# Designing a nanobody against an Amycolatopsis SH3 domain-containing protein

How do you grip a surface made largely of small, polar loop residues? That is the problem posed by this site on an SH3 domain-containing protein from Amycolatopsis. Aspartates, glycines, serines and threonines lie beside a few hydrophobic side chains, and a binder has to compensate for the water it displaces from any polar group it buries.

Target sequence: MDCSHPHSNKDSASGRTTTVLRYRTGPQNNCTALGQAARGTLIYYHCWTSGESVGGVSTWTWGRVAGTQHEGWFSDKYLDDGGSTKKC

Starting nanobody (VHH): QVQLVESGGGLVQAGDSLTLSCAASGRTDITKVSGWFRQHPGKEREFVASIIHFIDSTYYADSVKGRFTISRDDVKNMVYLQMNSLKPEDTAVYYCAARRIKFFSSDPSDYNYWGQGTQVTVSS

Folding the sequences together gives this model.
């Protein structure tokens, strides 16, 4: 699993973070954090891929923080509906 | 926001097969997991089967594994429960349910939307 993973805007769904959540360059916790979203932040989903397992969840979502141009990989463990349903 | 309507219940003999259907309407885009639960008289609802929409993974209670099959038709917004080799112990009201979170759960309290139920009675 790389810290640079392809993504495309395939999903029109959104969800909210359930905790303070860093979003990253790739779908792994050791990838560079691009930023951090507060608990309850609305994320517009683009697509999901497989990545590092976090609390039993091995899917990650590329998304955009609402009201900003900030994008990155979010662990699906901490999205209130489990993240995107459209595969990257 | 989401309405679920079960059909296909009835009275059958032990060893028979029966197919239950669940029609979903409304904002069906927000449902991520579909499940079947059943309730025996005087008992709490128990998990029967579920299907995870985005990867079509299926899960079954041990008591129905090998006899029941859950399936989904995304175009028609239908979920089915094929019940084979029915036993008197399968007699219950069967409920269709849906969950907004895309991960498996066998806990009825984790499901957001419920149908009205359909009676299945299996006579010996």
């Amino acid at each position: 699993m790389d810290c640079s993973h392809p993504h495309s805007n395939k999903d029109s769904a959104s969800g909210r973070t359930t905790t303070v959540l860093r979003y990253r360059t790739g779908p792994q916790n050791n990838c560079t954090a691009l930023g951090q979203a507060a608990r309850g932040t609305l994320i517009y989903y683009h697509c999901w891929t497989s990545g590092e397992s976090v609390g039993g969840v091995s899917t990650w979502t590329w998304g955009r923080v609402a009201g900003t141009q900030h994008e990155g990989w979010f662990s699906d463990k901490y999205l209130d509906d489990g993240g995107s349903t459209k595969k990257c | 926001q989401v309405q679920l309507v079960e059909s296909g219940g009835g009275l059958v003999q032990a060893g028979d097969s029966l197919t239950l259907s669940c029609a979903a309407s409304g904002r069906t885009d927000i449902t991520k997991v579909s499940g079947w639960f059943r309730q025996h008289p005087g008992k709490e609802r128990e998990f029967v089967a579920s299907i995870i929409h985005f990867i079509d993974s299926t899960y079954y209670a041990d008591s129905v594994k090998g006899r029941f099959t859950i399936s989904r038709d995304d175009v028609k917004n239908m979920v089915y429960l094929q019940m084979n080799s029915l036993k008197p112990e399968d007699t219950a009201v069967y409920y269709c349910a849906a969950r907004r979170i895309k991960f498996f759960s066998s806990d009825p309290s984790d499901y957001n939307y419920w149908g009205q139920g359909t009676q299945v009675t299996v006579s010996s």

Numbering is sequential along each chain and follows no antibody scheme. All structures and binding outcomes here are computer predictions, not measurements.

## 1. I55N+I101F

In the starting nanobody, I55 in CDR2 rests against target W48, and I101 in CDR3 against target D81. Applied together, I55N+I101F is predicted to disfavor binding.

The model finds no reliable placement for this variant, so there are no new contacts to read. One site becomes polar and the other bulkier, and this comparison cannot tell us which matters.

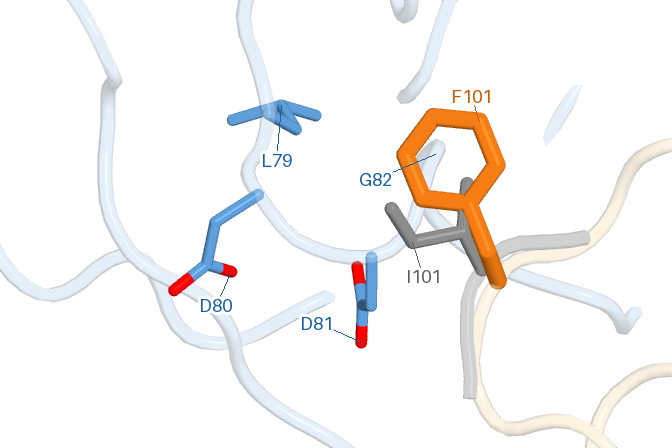
I101F near target L79, D80, D81 and G82, with the old side chain in gray, the new one in orange and the target's residues in blue. Here and below, any dashes link polar atoms that lie close in one sampled model; a bond that most other predictions lack is treated as absent in the text.

## 2. R100V+K102Y

Both positions are in CDR3. R100 only grazes target D81. K102 forms a salt bridge with target D76, makes a backbone-to-backbone hydrogen bond with D81, hydrogen-bonds to the backbones of G82 and S84, and lies against G82. Basically, R100V+K102Y pushes predicted binding sharply downward.

No dependable pose emerges. Two positive charges disappear beside an acidic loop. K102 had far more contacts to lose, which makes it the likelier cause, though the pair does not isolate it.

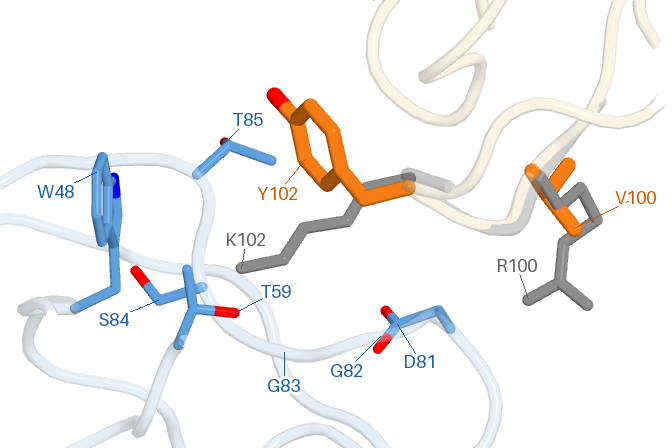
R100V+K102Y laid onto the earlier design's pose, with target W48, T59 and the D81 to T85 stretch.

## 3. I101F

Here the nanobody's I101, which sits against target D81, changes alone. Incorporating I101F is expected to reduce affinity.

The pose shifts, and F101 meets target V57, K77 and G82. Binder K32 and R100 gain hydrogen bonds to the target backbone at D81 and L79, respectively, and K102 touches W48. However, binder F54 leaves W48, while K102 loses its backbone bond to D81 and its contact with G82. The ring seems too bulky for the original arrangement, and the new contacts apparently do not repay the loss.

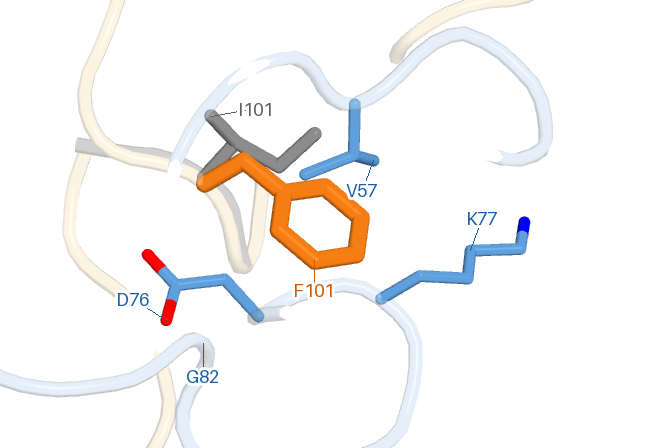
I101F with the old binder laid onto the new pose, near target V57, D76, K77 and G82.

## 4. I101V

The same isoleucine next to target D81 now becomes valine, one carbon smaller. When it comes to I101V, predicted binding gets better, and this becomes the best design so far.

V101 keeps the D81 contact, and K32 in the nanobody's CDR1 gains a salt bridge to that aspartate. A smaller branched side chain may let the loops settle closer, which would also fit the result with phenylalanine.

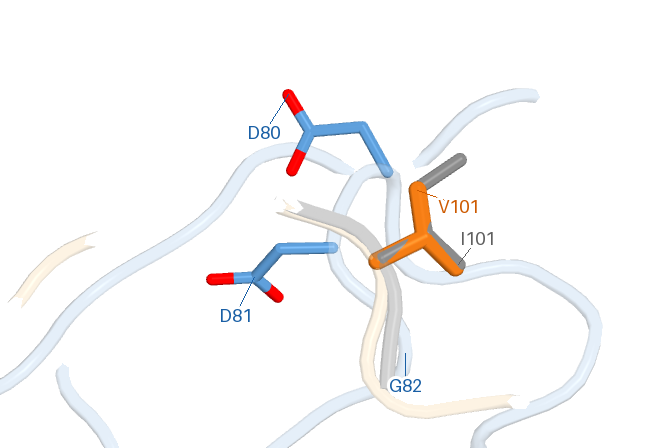
I101V beside target D80, D81 and G82.

## 5. F54P+F103V

F54 in CDR2 lies against target W48 and T85, while F103 in CDR3 covers target V57, D76 and G82. Applied to the best design so far, F54P+F103V strongly disfavors binding in the model.

The variant cannot be placed with confidence. Two broad aromatic surfaces are gone, and proline also restricts the CDR2 backbone. Any of these changes could contribute.

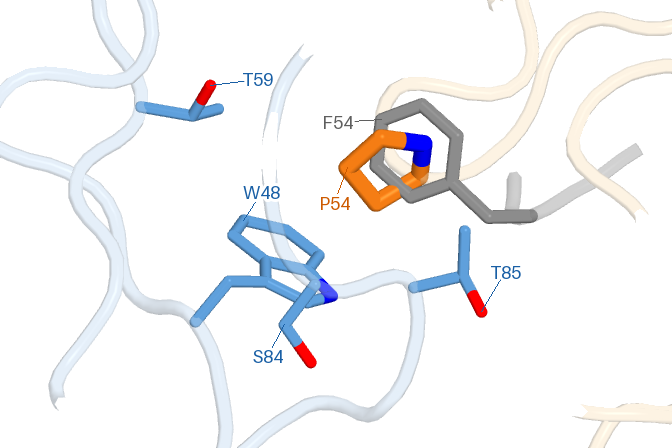
F54P near target W48, T59, S84 and T85.

## 6. F54Y+I55N

These CDR2 neighbors both touch target W48, and F54 also reaches T85. F54Y+I55N pushes predicted binding upward, so both substitutions are carried forward alongside I101V.

Y54 keeps both contacts and adds target T59, whereas N55 has no stable partner. Elsewhere, framework D74 gains a salt bridge with target K86, and binder K102 a hydrogen bond to T59. Tyrosine preserves the ring and adds a hydroxyl that may suit these threonine-rich surroundings. Neither substitution can be credited separately, but an isoleucine at 55 is evidently dispensable here.

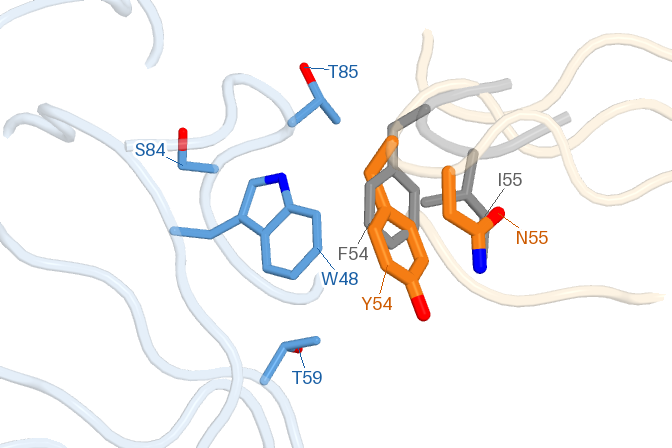
F54Y+I55N near target W48, T59, S84 and T85.

## 7. K102L

Binder K102 now has its salt bridge to target D76, hydrogen bonds to T59 and the backbones of D81, G82 and S84, and contact with G82, G83 and T85. Incorporating K102L is predicted to reduce affinity severely.

No credible pose remains. Leucine supplies hydrocarbon but has no ammonium group to pair with an aspartate or donate hydrogen bonds to backbone carbonyls. This single substitution suggests that the lysine is an anchor, and that its loss could be enough to explain variant 2.

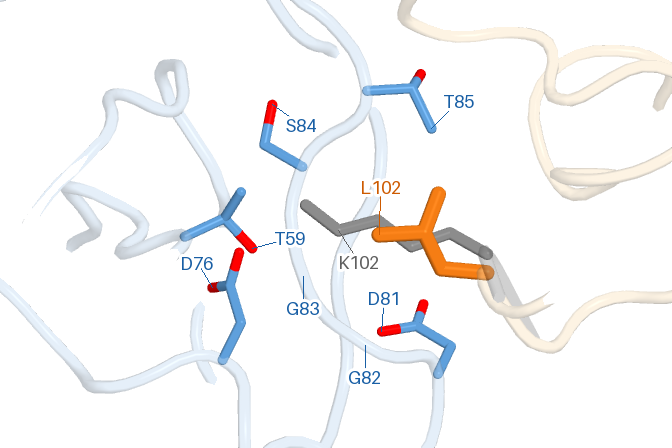
K102L laid onto the earlier design's pose, with target T59, D76 and D81 through T85.

## 8. D29S+F103M

D29 in CDR1 just brushes target S12 and A13, and F103 in CDR3 sits on target V57 and G82. With D29S+F103M, modelled binding gets much worse.

The model does not settle on a pose. Methionine is hydrophobic but flexible, and may be a poor replacement for a flat ring lying over a glycine. The simultaneous change at position 29 leaves that explanation open.

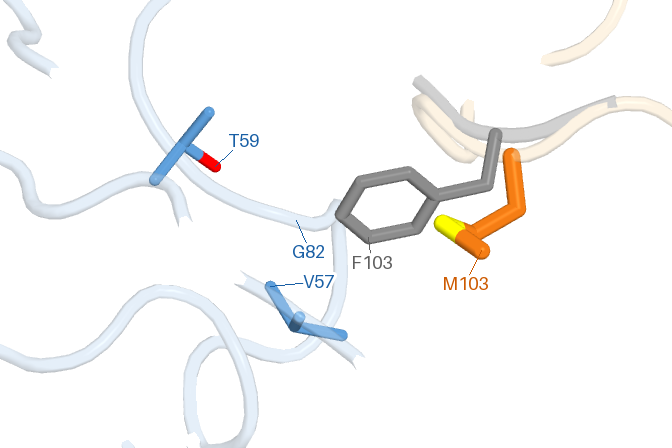
F103M laid onto the earlier design's pose, near target V57, T59 and G82.

## 9. D29N+K32S

In CDR1, D29 lightly touches target S12 and A13, while K32 forms a salt bridge with target D81 and leans on T85. Applied to the best design so far, D29N+K32S is predicted to disfavor binding heavily.

N29 hydrogen-bonds to target S12, including its backbone. S32, however, has no salt bridge and hardly reaches T85. The lost lysine is a plausible cause, although the pair cannot establish that. Extra hydrogen bonds at the edge clearly do not guarantee a better prediction.

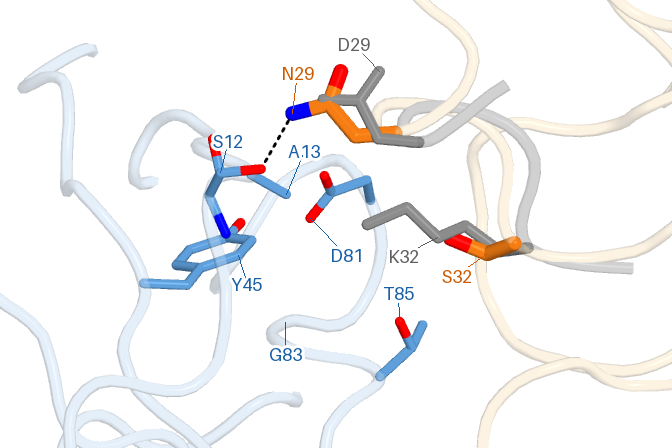
D29N+K32S with target S12, A13, Y45, D81, G83 and T85.

## 10. R100H

The nanobody's R100 makes only glancing contact with target D81. Basically, R100H pushes computed binding downward.

H100 touches D81 just as lightly, so the contacts do not explain the drop. Histidine is mostly uncharged at neutral pH, and it may lack a longer-range attraction that arginine has for the acidic loop.

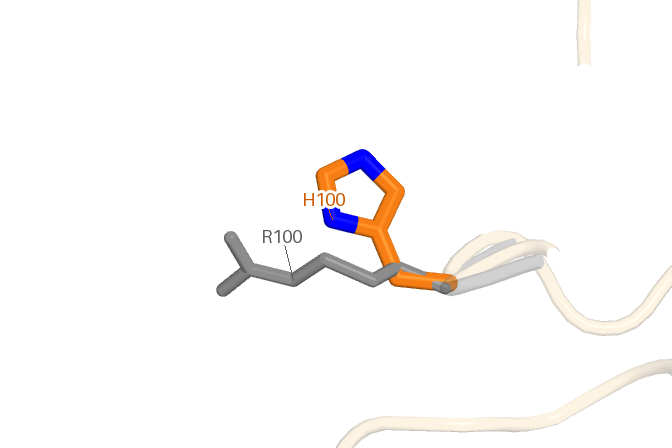
R100H, with no target residue close enough to be drawn.

## 11. D29S

Binder D29, on the fringe of target S12 and A13, now changes alone. Incorporating D29S is expected to lower affinity.

S29 makes no lasting target contact. So little is lost that the reason is unclear, though aspartate may help shape CDR1. The drop is smaller than in variant 8, suggesting that F103M did additional harm there.

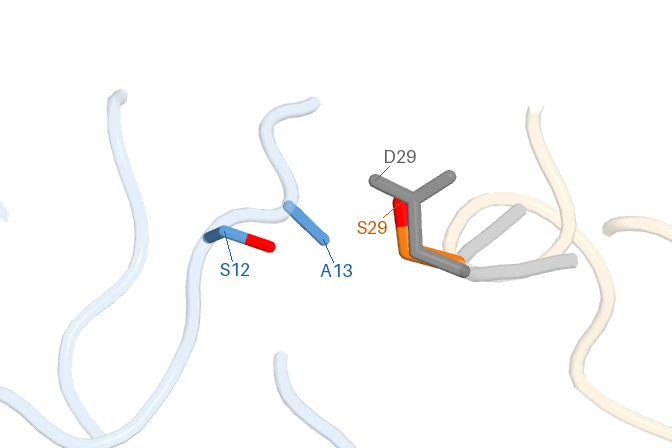
D29S near target S12 and A13.

## 12. Y54T

Y54 in CDR2 spans target W48, T59 and T85. Now, when it comes to Y54T, predicted binding gets far worse.

The variant has no trustworthy pose. Threonine keeps a hydroxyl but lacks the ring and its reach. Since both phenylalanine and tyrosine support an interface here, aromatic packing against the target's tryptophan is probably what matters most.

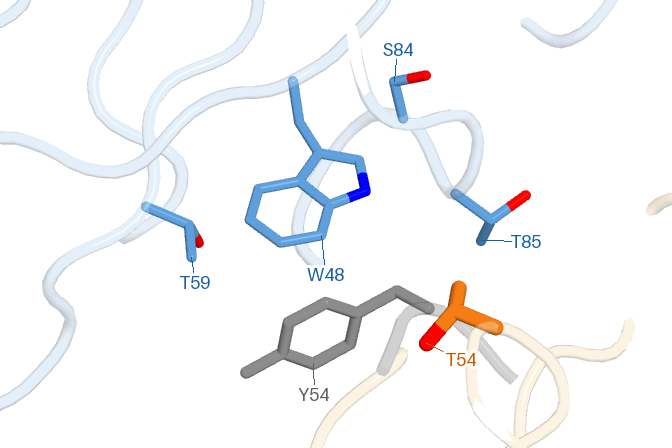
Y54T near target W48, T59, S84 and T85.

## 13. R100Y

Tyrosine replaces the CDR3 arginine that skims target D81. Applied to the best design so far, R100Y disfavors binding in the model.

Y100 makes fuller contact with D81 than arginine did. A neutral ring beside a carboxylate may nevertheless be worth less than a nearby positive charge, consistent with the histidine result.

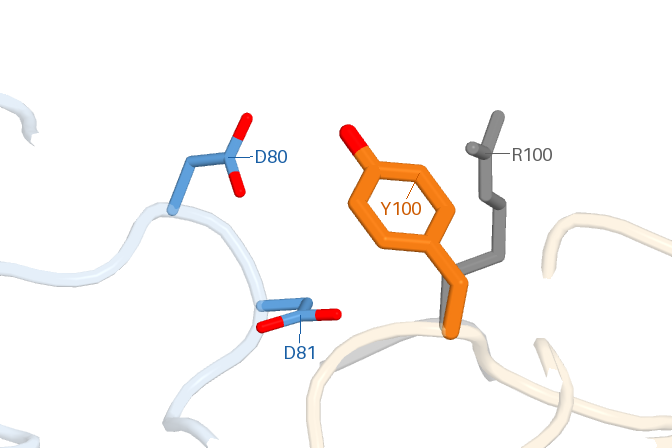
R100Y beside target D80 and D81.

## 14. I52A

I52 in CDR2 has no persistent contact with the target. Basically, I52A pushes predicted binding upward, and it joins I101V, F54Y and I55N in the best design so far.

A52 makes no steady contact either. Binder K32 gains a hydrogen bond to the backbone of target G83, while Y54 loses its contact with target T59. The effect looks indirect: removing bulk may let CDR1 and CDR2 seat differently.

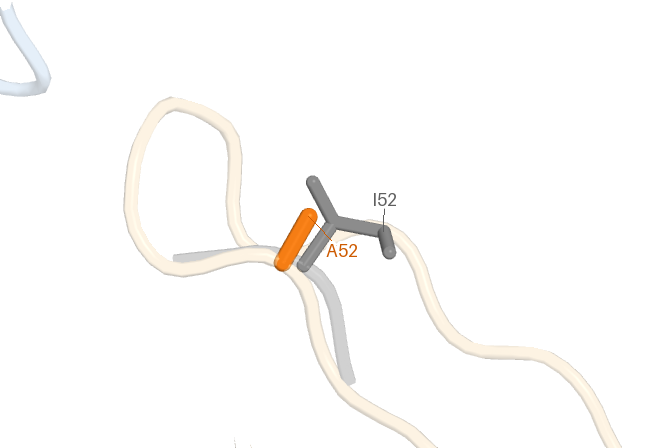
I52A, with no target residue near enough to be shown.

## 15. K32Y

K32 in CDR1 now combines a salt bridge to target D81, a hydrogen bond to the G83 backbone and contact with T85. Incorporating K32Y is predicted to cut affinity sharply.

The model can no longer place the nanobody reliably. Tyrosine can donate a hydrogen bond, but it is neutral and far less flexible. Losing the charge is a likely cause, as it may have been with serine in variant 9.

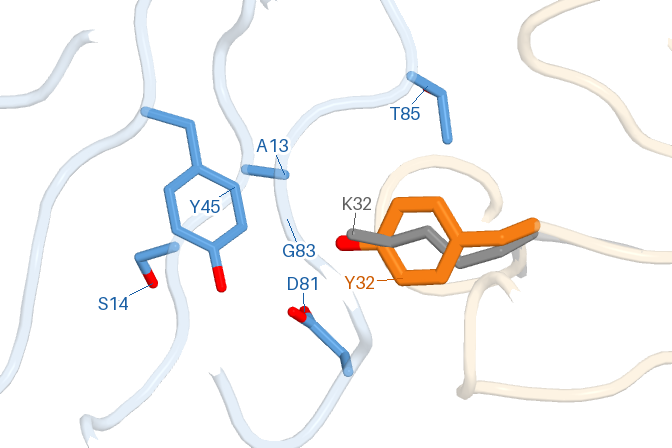
K32Y laid onto the earlier design's pose, with target A13, S14, Y45, D81, G83 and T85.

## 16. R100N

Binder R100, still barely in reach of target D81, becomes a small neutral amide. With R100N, computed binding gets worse.

N100 also grazes D81, and binder K32 loses its hydrogen bond to the target's G83 backbone. Histidine, tyrosine and asparagine differ widely in shape, yet all fall short of arginine. Charge is a reasonable common explanation, though a role in supporting the loops is also possible.

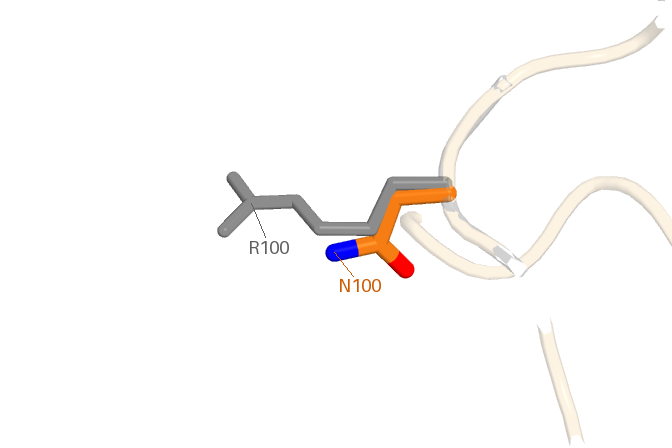
R100N, with no target residue within drawing range.

## 17. K32F

Phenylalanine replaces the CDR1 lysine that engages target D81, G83 and T85. Applied to the best design so far, K32F is predicted to disfavor binding strongly.

No convincing pose is found. Phenylalanine can form neither the salt bridge nor the side-chain hydrogen bond. Together with K32Y, this suggests that aromatic surface cannot stand in for a flexible cation here.

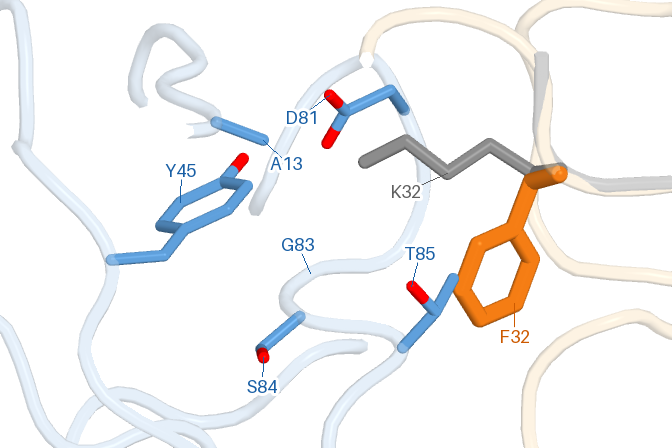
K32F laid onto the earlier design's pose, with target A13, Y45, D81, G83, S84 and T85.

## The best design and what this target wants

The best design overall is variant 14, carrying I52A+F54Y+I55N+I101V. Its predicted binding is far better than that of the starting nanobody, and its interface is modelled with confidence.

Final sequence: QVQLVESGGGLVQAGDSLTLSCAASGRTDITKVSGWFRQHPGKEREFVASIAHYNDSTYYADSVKGRFTISRDDVKNMVYLQMNSLKPEDTAVYYCAARRVKFFSSDPSDYNYWGQGTQVTVSS

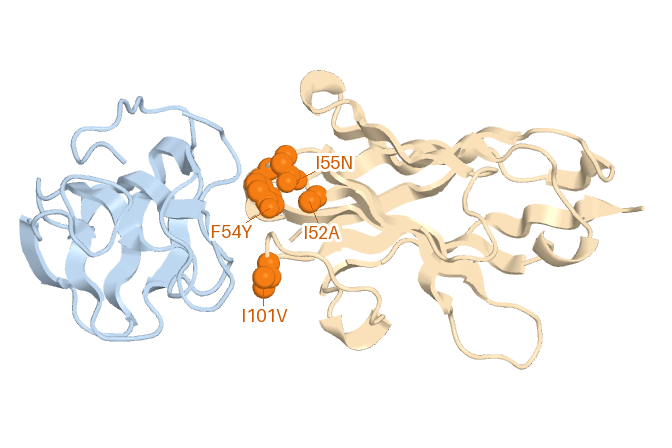
The whole final complex, with the target in pale blue, the binder in pale orange and the side chains that differ from the start as orange spheres.

Above all, the predictions favor two lysines engaging the target's acidic, glycine-rich loop. Binder K102 pairs with target D76 and hydrogen-bonds to the backbone at D81, G82 and S84. Binder K32 pairs with D81 and bonds to the G83 backbone. Both also rest on T85.

Around those charges, the predictions favor an aromatic ring at binder position 54, against target W48 and T85. They also support keeping F103 over target V57 and G82, although it was only ever changed in pairs. Binder H53 adds contact with T85, and framework D74 pairs with target K86.

Smaller side chains are preferred at binder positions 101 (valine) and 52 (alanine), while asparagine is acceptable at 55 alongside Y54. R100 and D29 are worth keeping despite their faint contacts. The changes to avoid, as far as the model can tell, are neutral replacements for either lysine or for R100, loss of the ring at 54, and a bulky aromatic at 101.